Minibinder design against a Bacteroidota FMN reductase

The target is an FMN reductase from Bacteroidota.

Target sequence: MPTLILHASARSNGNTWQVARRLSKELNADLVDLANYEIGFFRYDQSYPDTDDFIDFIEAKLLNYDEIVFASPVYWYTMSAQMKVFLDRISDLLKSHKDLGRRLRGKQMSVLSCANDAGSYEIFFLPFRLSADYLGMNYGQEWHGWVDDKEVKLIRL

Starting binder, the initial parent: GVKSLEEIKAEEDLRKVLRKVADKNDLNLWEIMNMEDNDLTLEDIEKLEKEAVEYARKNGYSEKVVEKARELFAKKRERLLAQ

Predicted complex (target, then binder):
Amino acid sequence: MPTLILHASARSNGNTWQVARRLSKELNADLVDLANYEIGFFRYDQSYPDTDDFIDFIEAKLLNYDEIVFASPVYWYTMSAQMKVFLDRISDLLKSHKDLGRRLRGKQMSVLSCANDAGSYEIFFLPFRLSADYLGMNYGQEWHGWVDDKEVKLIRL
Amino acid sequence: GVKSLEEIKAEEDLRKVLRKVADKNDLNLWEIMNMEDNDLTLEDIEKLEKEAVEYARKNGYSEKVVEKARELFAKKRERLLAQ
Repeated sequence: MPTLILHASARSNGNTWQVARRLSKELNADLVDLANYEIGFFRYDQSYPDTDDFIDFIEAKLLNYDEIVFASPVYWYTMSAQMKVFLDRISDLLKSHKDLGRRLRGKQMSVLSCANDAGSYEIFFLPFRLSADYLGMNYGQEWHGWVDDKEVKLIRL
Repeated sequence: GVKSLEEIKAEEDLRKVLRKVADKNDLNLWEIMNMEDNDLTLEDIEKLEKEAVEYARKNGYSEKVVEKARELFAKKRERLLAQ
């Protein structure tokens, strides 16, 4: 089952990236940093600049995978702003690009949270669970990771 | 006003019912929630409503959930007819 890990953090080479890399090796998954793509805030009128990457990224990359892992640090008990921007843009797949939105059906959504210690937050995962259900995806695995004294830790919840 | 815990629970349960109905009809939940914009006819809406009510009752969901399902489908018919 081909798996893609989406990393969305304020830092490209921080602890969340290290944990996501560890999970990528365990799952033999591809890993992308959303910071390498230009993805703007959701706009009701879809007035995105020609340099916006969201639709091309969905169609050319994301939709080729059977499992998508959303990897985010815990910022204020929930996902990063960077991840939230990505999730908000999925609205375009339910309106102006419905054919792409329908292609999410049946894919697995899994989630990786990264924090300072082994403690995870139930509320961090709830938006993903509800989103997977709404999108027709199958909600999969929940992972939690942290870095302790330069050692990457990773558990399946 | 402020929704009661009972109303919040009924809304959560309605989403579970609608997800099952969506799966049965090869639809996504978002397609049902926006059925007026997704090439569904008044006949489709009637069928989906009947199935939602039947599923909710057969599987022990409260009559509050049935009431909320009927309210949702009535609103969607109204929106479709207004197009």

All structures and binding effects described here are predicted by computation, and none has been measured.

The first mutant combines W30V and D37W, and predicted affinity falls sharply. In the parent, binder W30 in helix 2 rests against target L94, K98, R102, Y134 and L135, and its backbone hydrogen-bonds to that of Y134. Loop residue D37 has a backbone-mediated hydrogen bond to target K98. The mutant cannot be placed reliably on the target. Valine probably covers too little of the surface the tryptophan occupied, though the new bulk at 37 may also be responsible.

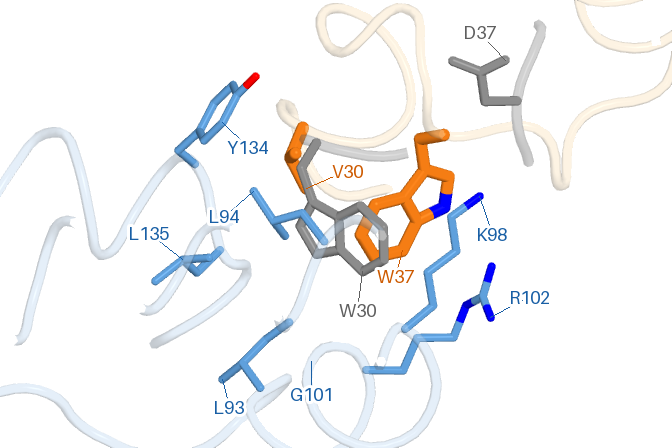
W30V and D37W are shown with target L94, K98, R102, Y134 and L135, with old side chains in gray, new ones in orange and target residues in blue. Dashes in these pictures mark polar contacts in a single prediction; the text follows the consensus of the predictions, so the two can differ.

R15F with L27W leaves predicted affinity about level, and the parent stays. Binder position 15 in helix 1 only grazes the target before and after, while loop position 27 keeps its backbone hydrogen bond to target R105. Neither original side chain contributes much contact here, which may explain the tolerance.

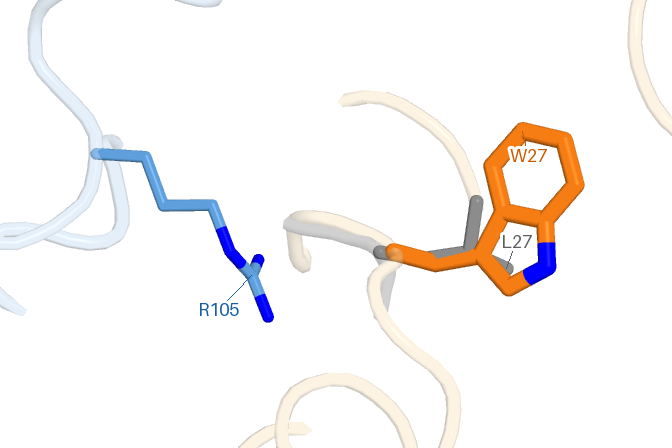
L27W is shown beside target R105.

N28A is expected to help. The binder's loop asparagine hydrogen-bonds to target R105 and lies against it, and alanine keeps only the nonpolar contact. Several other polar links go, including the salt bridge from binder D26 to R105. In exchange, binder R15 gains a salt bridge to target D133 and a hydrogen bond to the L130 backbone, and binder R19 meets target G136. The smaller side chain may let helix 1 settle closer. This mutant becomes the parent.

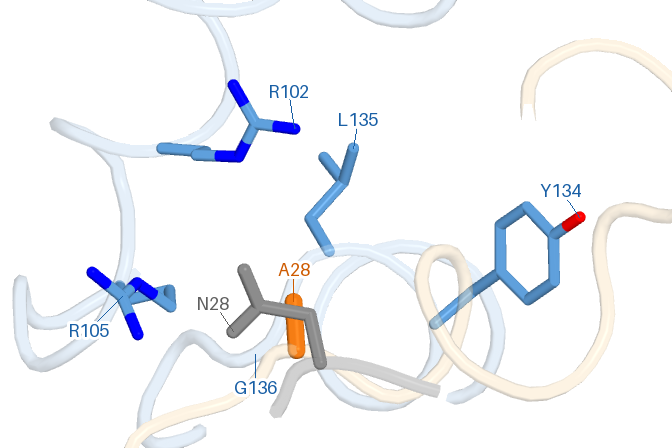
N28A is shown among target R102, R105, Y134, L135 and G136.

D26V is strongly disfavored by the calculation. Binder D26 holds target R105 through a backbone hydrogen bond, and with valine no dependable arrangement of the complex emerges. A side chain that branches next to the backbone may suit the shape of this loop poorly.

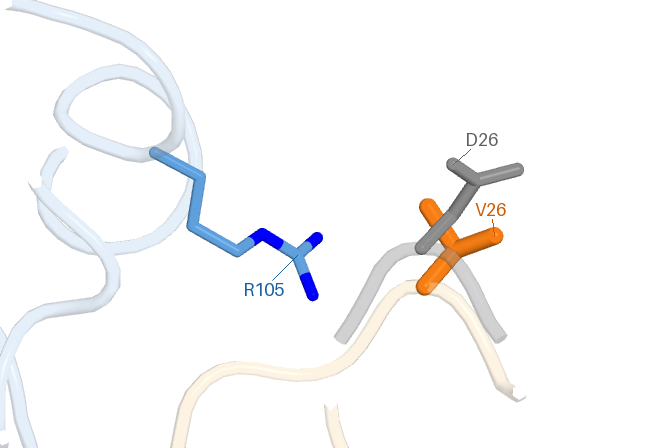
D26V is shown beside target R105.

The R15V mutant is predicted to bind worse. Binder R15 now reaches target D133 and the L130 backbone, whereas the short, uncharged valine makes no lasting contact. Binder D39 also loses its salt bridge to target R102. Position 15 seems to matter in this parent because its arginine has acquired partners.

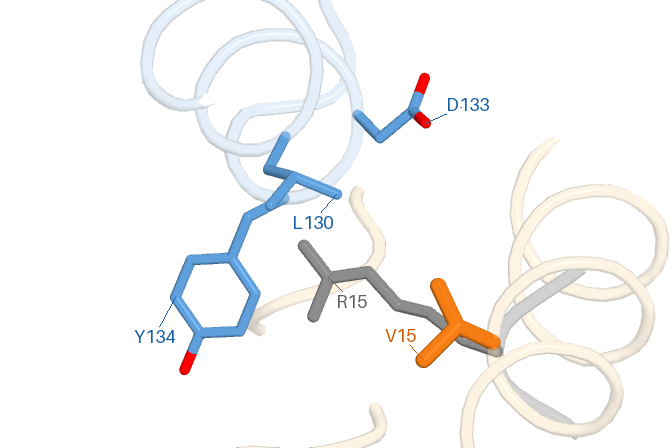
R15V is shown with target L130, D133 and Y134.

With N34D, predicted affinity rises. The asparagine, in the binder loop after helix 2, only brushes target L94, but aspartate forms a salt bridge with target K95. Adding a negative charge at nearly the same size suits this basic patch, and apparently outweighs the lost contact between binder M33 and target Y134. The edit is carried forward.

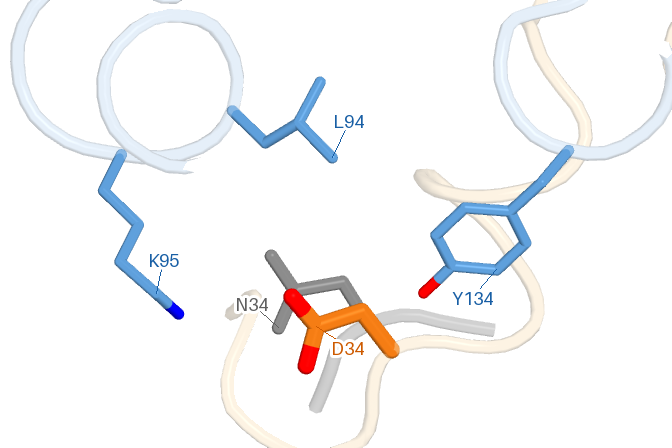
N34D is shown with target L94, K95 and Y134.

Together, R19H and L29Y are expected to hurt badly. From helix 1, binder R19 forms a salt bridge with target D133, lies against G136, and hydrogen-bonds to N138 and the M137 backbone. The shorter histidine retains only D133, through a hydrogen bond and close contact. In binder helix 2, tyrosine keeps the contact L29 had with target Y134 but gives up D133. The shrunken network at 19 is a likely cause, although the edits are not separated.

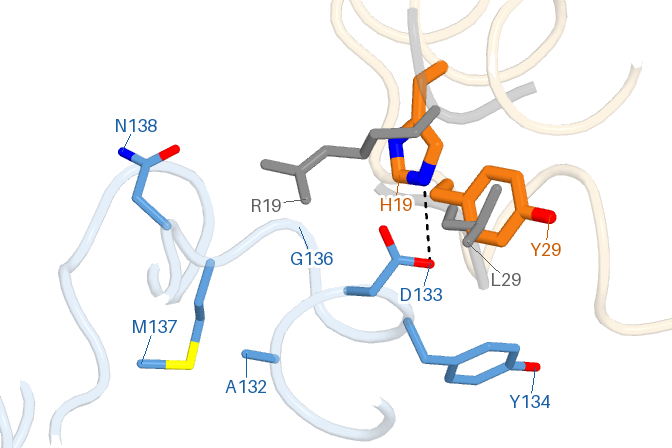
R19H and L29Y are shown with target D133, Y134, G136, M137 and N138.

The calculation disfavors D39Y. Binder loop residue D39 forms salt bridges with target K98 and R102, and the neutral tyrosine hardly reaches either. Binder D26 regains its salt bridge to target R105, but that evidently does not make up for removing an acid from between these basic side chains.

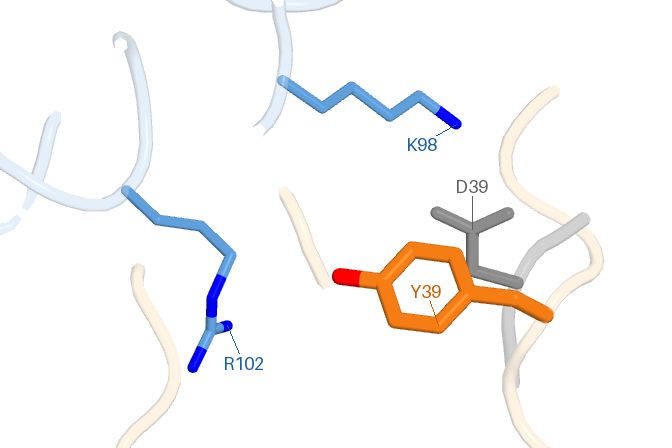
D39Y is shown with target K98 and R102.

Predicted affinity falls for the mutant carrying A28G, E36D and R77L. Glycine removes the methyl group that binder A28 sets against target R105, leaving only glancing contacts. Binder loop position 36 skims target K95 with either acid, and position 77 in helix 4 has no steady contact in either form. The lost methyl and a looser loop are plausible causes, but the other edits may contribute.

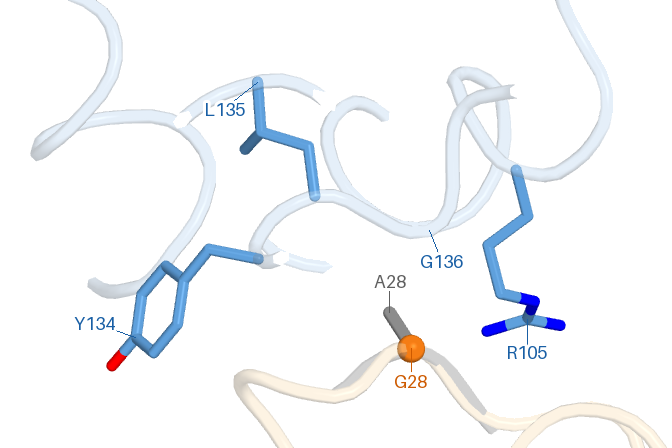
A28G is shown with target R105, Y134, L135 and G136.

The pair L27I and A28L is predicted to bind far worse. In the parent, binder L27 is only just in reach of target R105, while A28 sits directly against it. The mutant yields no trustworthy complex. Leucine may be too large for the space at 28, though this pair alone cannot establish that.

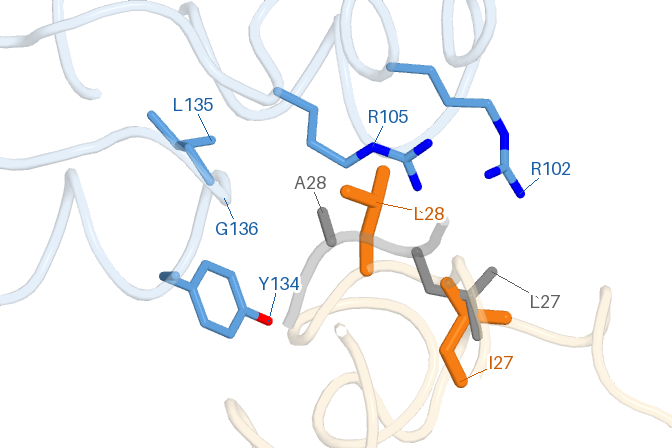
A28L and L27I are shown with target R102, R105, Y134, L135 and G136.

Combining R15E, R19P and D39E brings a steep drop in predicted affinity. Both binder arginines lose their salt bridges to target D133: E15 has no stable contact, and P19 merely leans on the aspartate. Binder E39 touches target R102 but loses the salt bridges to it and K98. Glutamate could also repel D133, and proline could distort helix 1, so there are several possible causes.

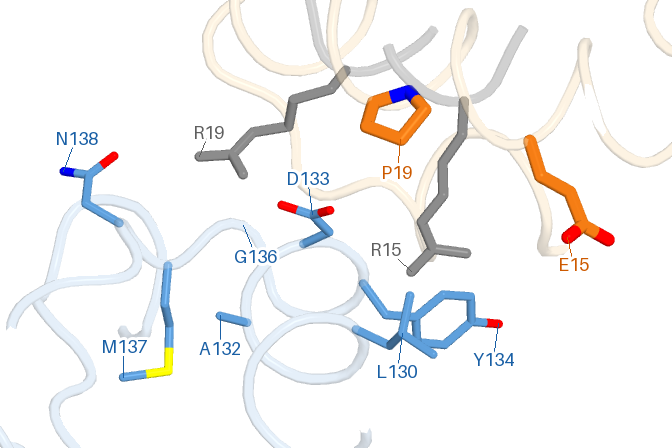
R19P and R15E are shown with target L130, D133, G136, M137 and N138.

D23E is expected to hurt substantially. Binder position 23 in helix 1 has no steady target contact in either parent or mutant, so direct contacts do not explain the result. Binder R15 does lose its salt bridge to target D133, and R19 its contact with G136, which suggests that the longer acid shifts how the helix sits.

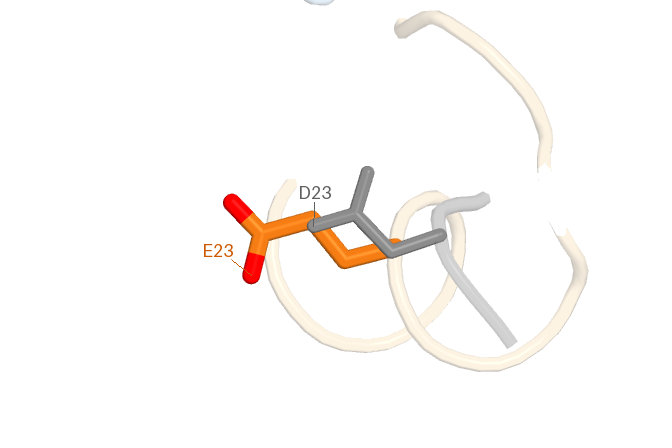
D23E is shown with no target residue close enough to draw.

A mutant with R15V, R19D and A28H is heavily disfavored by the calculation, and no reliable binding position is found. It removes both binder arginines that pair with target D133, puts a like charge at 19, and replaces the small alanine against target R105 with a ring. R15V is already unfavorable alone, and the shares of the other edits are unknown.

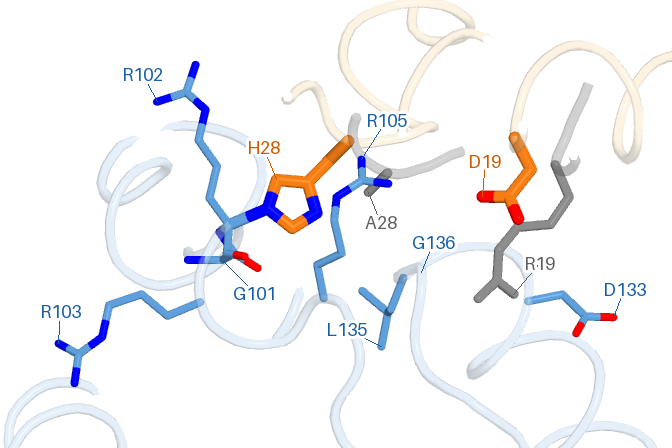
A28H and R19D are shown with target R102, R105, D133, L135 and G136.

D26W lowers predicted affinity. The binder keeps its backbone hydrogen bond to target R105, so the contacts offer no clear explanation. Since valine also fares poorly at 26, this loop position may prefer a polar or acidic side chain near the arginine.

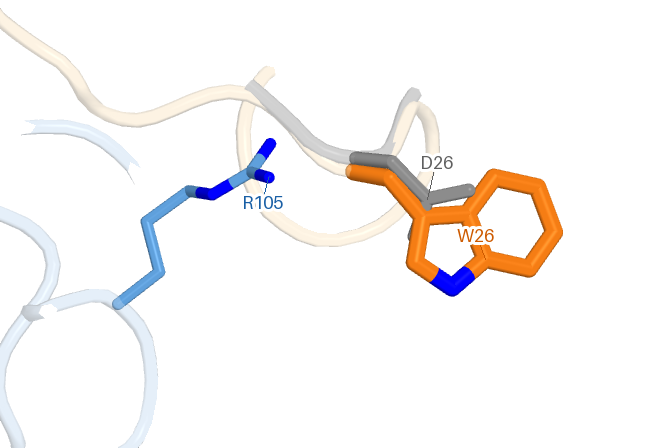
D26W is shown beside target R105.

With R19T, L29W and D34F, the binder is predicted to bind much worse and has no well-defined placement. The edits replace binder R19, with its network around target D133, enlarge the residue lying against target Y134, and remove the acid paired with target K95. Any of these could be costly.

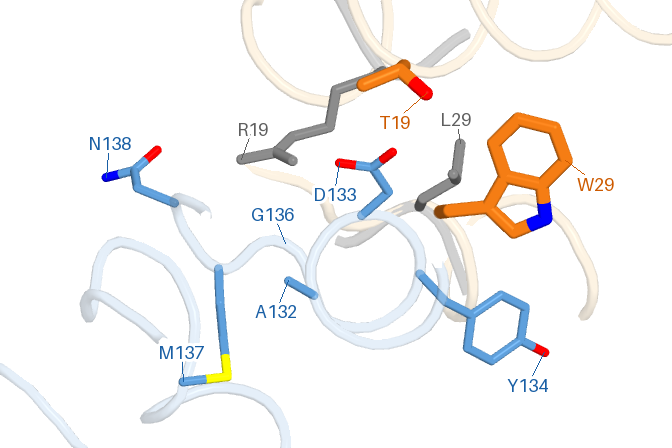
R19T and L29W are shown with target D133, Y134, G136, M137 and N138.

R19L on its own is expected to hurt. Leucine still lies against target D133, but it can make neither the salt bridge nor the hydrogen bonds to target M137 and N138. Binder A28 and L29 pick up contacts with target L135 and the Y134 backbone without making good the loss. This isolated edit suggests that the arginine's charged tip is what matters.

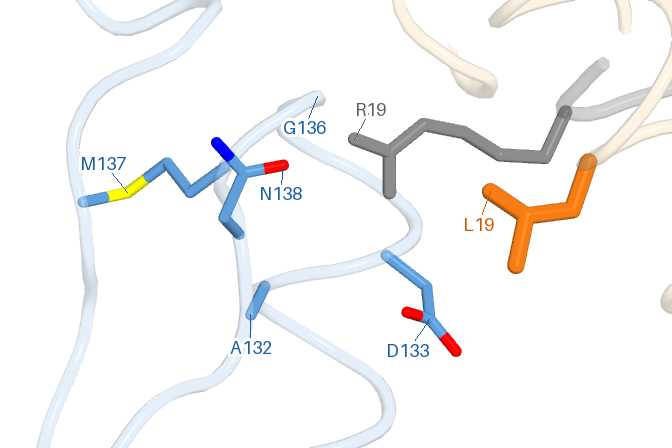
R19L is shown with target D133, G136, M137 and N138.

The calculation favors D37N with L80K. Binder position 37 trades a salt bridge with target K98 for a light touch, and position 80 in helix 4 has no steady target contact before or after. The contacts do not account for the gain, and neither edit can be credited alone. Both pass into the new parent.

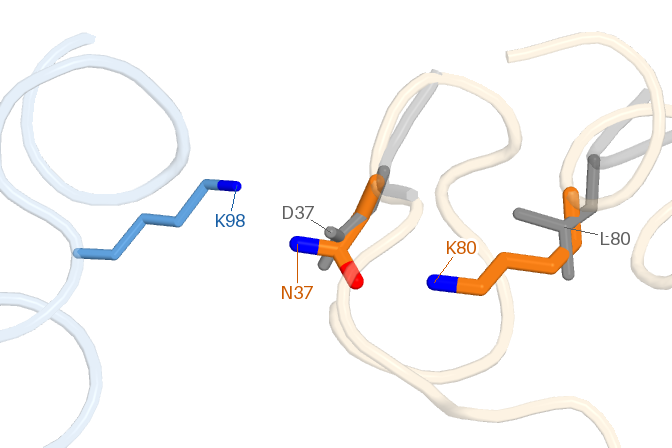
D37N and L80K are shown, with target K98 drawn.

The combination of D26E, L27I and L29P is predicted to bind better. Binder E26 preserves the acid and the backbone hydrogen bond to target R105, which I27 grazes as leucine did. P29 keeps target Y134 but leaves D133, and binder M33 returns to Y134. Meanwhile binder R15 loses its bonds to target L130 and D133, and A28 eases off R105. Proline may steady the start of helix 2, but no edit is isolated. All three are kept, and the tolerance of L27I here points to A28L as the likelier problem earlier.

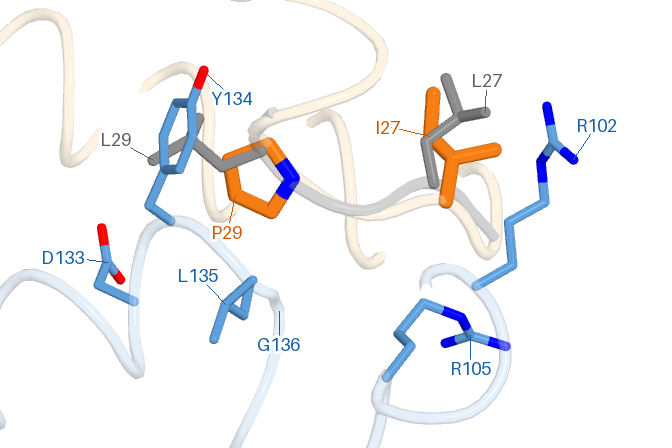
L29P and L27I are shown with target R102, R105, D133 and Y134.

R19Y makes predicted affinity fall. The ring lies against target D133 and Y134, but the salt bridge and the hydrogen bonds to target M137 and N138 disappear, as does the salt bridge from binder E31 to target R102. Like leucine, tyrosine seems unable to replace polar bonds with surface contact. The parent stands.

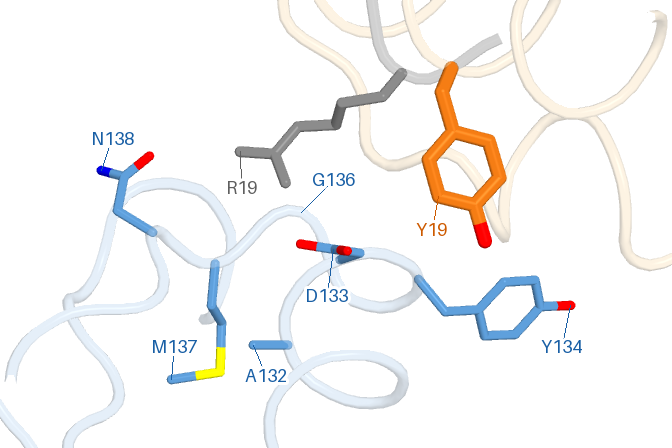
R19Y is shown with target D133, Y134, G136, M137 and N138.

The best design carries D26E, L27I, N28A, L29P, N34D, D37N and L80K. It is predicted to bind far better than the starting binder, with a confidently modelled interface.

Final sequence: GVKSLEEIKAEEDLRKVLRKVADKNEIAPWEIMDMENNDLTLEDIEKLEKEAVEYARKNGYSEKVVEKARELFAKKRERKLAQ

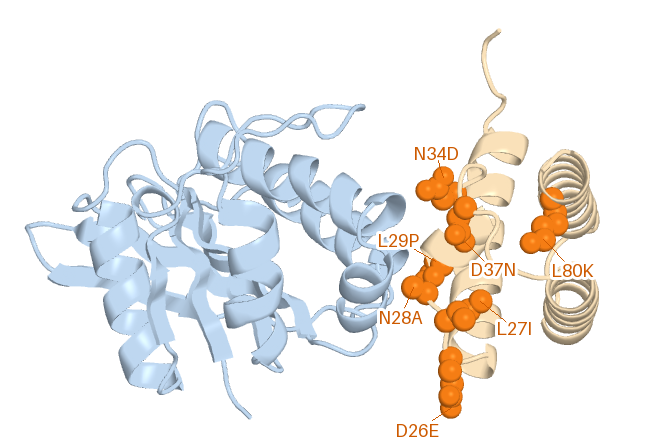
The final complex is shown with the target in pale blue, the binder in pale orange and the side chains that differ from the start as orange spheres.

The predictions favor a binder with a nonpolar center and well-matched charges around it. Binder W30 lies among target L94, K98, G101, R102, Y134 and L135, with P29 and M33 also covering Y134. Arginine is preferred at binder position 19, where it links target D133, M137 and N138. Binder acids E31, D34, E36 and D39 meet the basic patch of target K95, K98 and R102, while neutral N37 hydrogen-bonds to K98. Near target R105, the calculations favor an acid at binder position 26 and alanine at 28.

The predictions argue against replacing binder R19, putting hydrophobic residues at 26, swapping the acid at 39 for tyrosine, or lengthening D23. Shrinking W30 and enlarging A28 also look risky, though both appear only alongside other edits.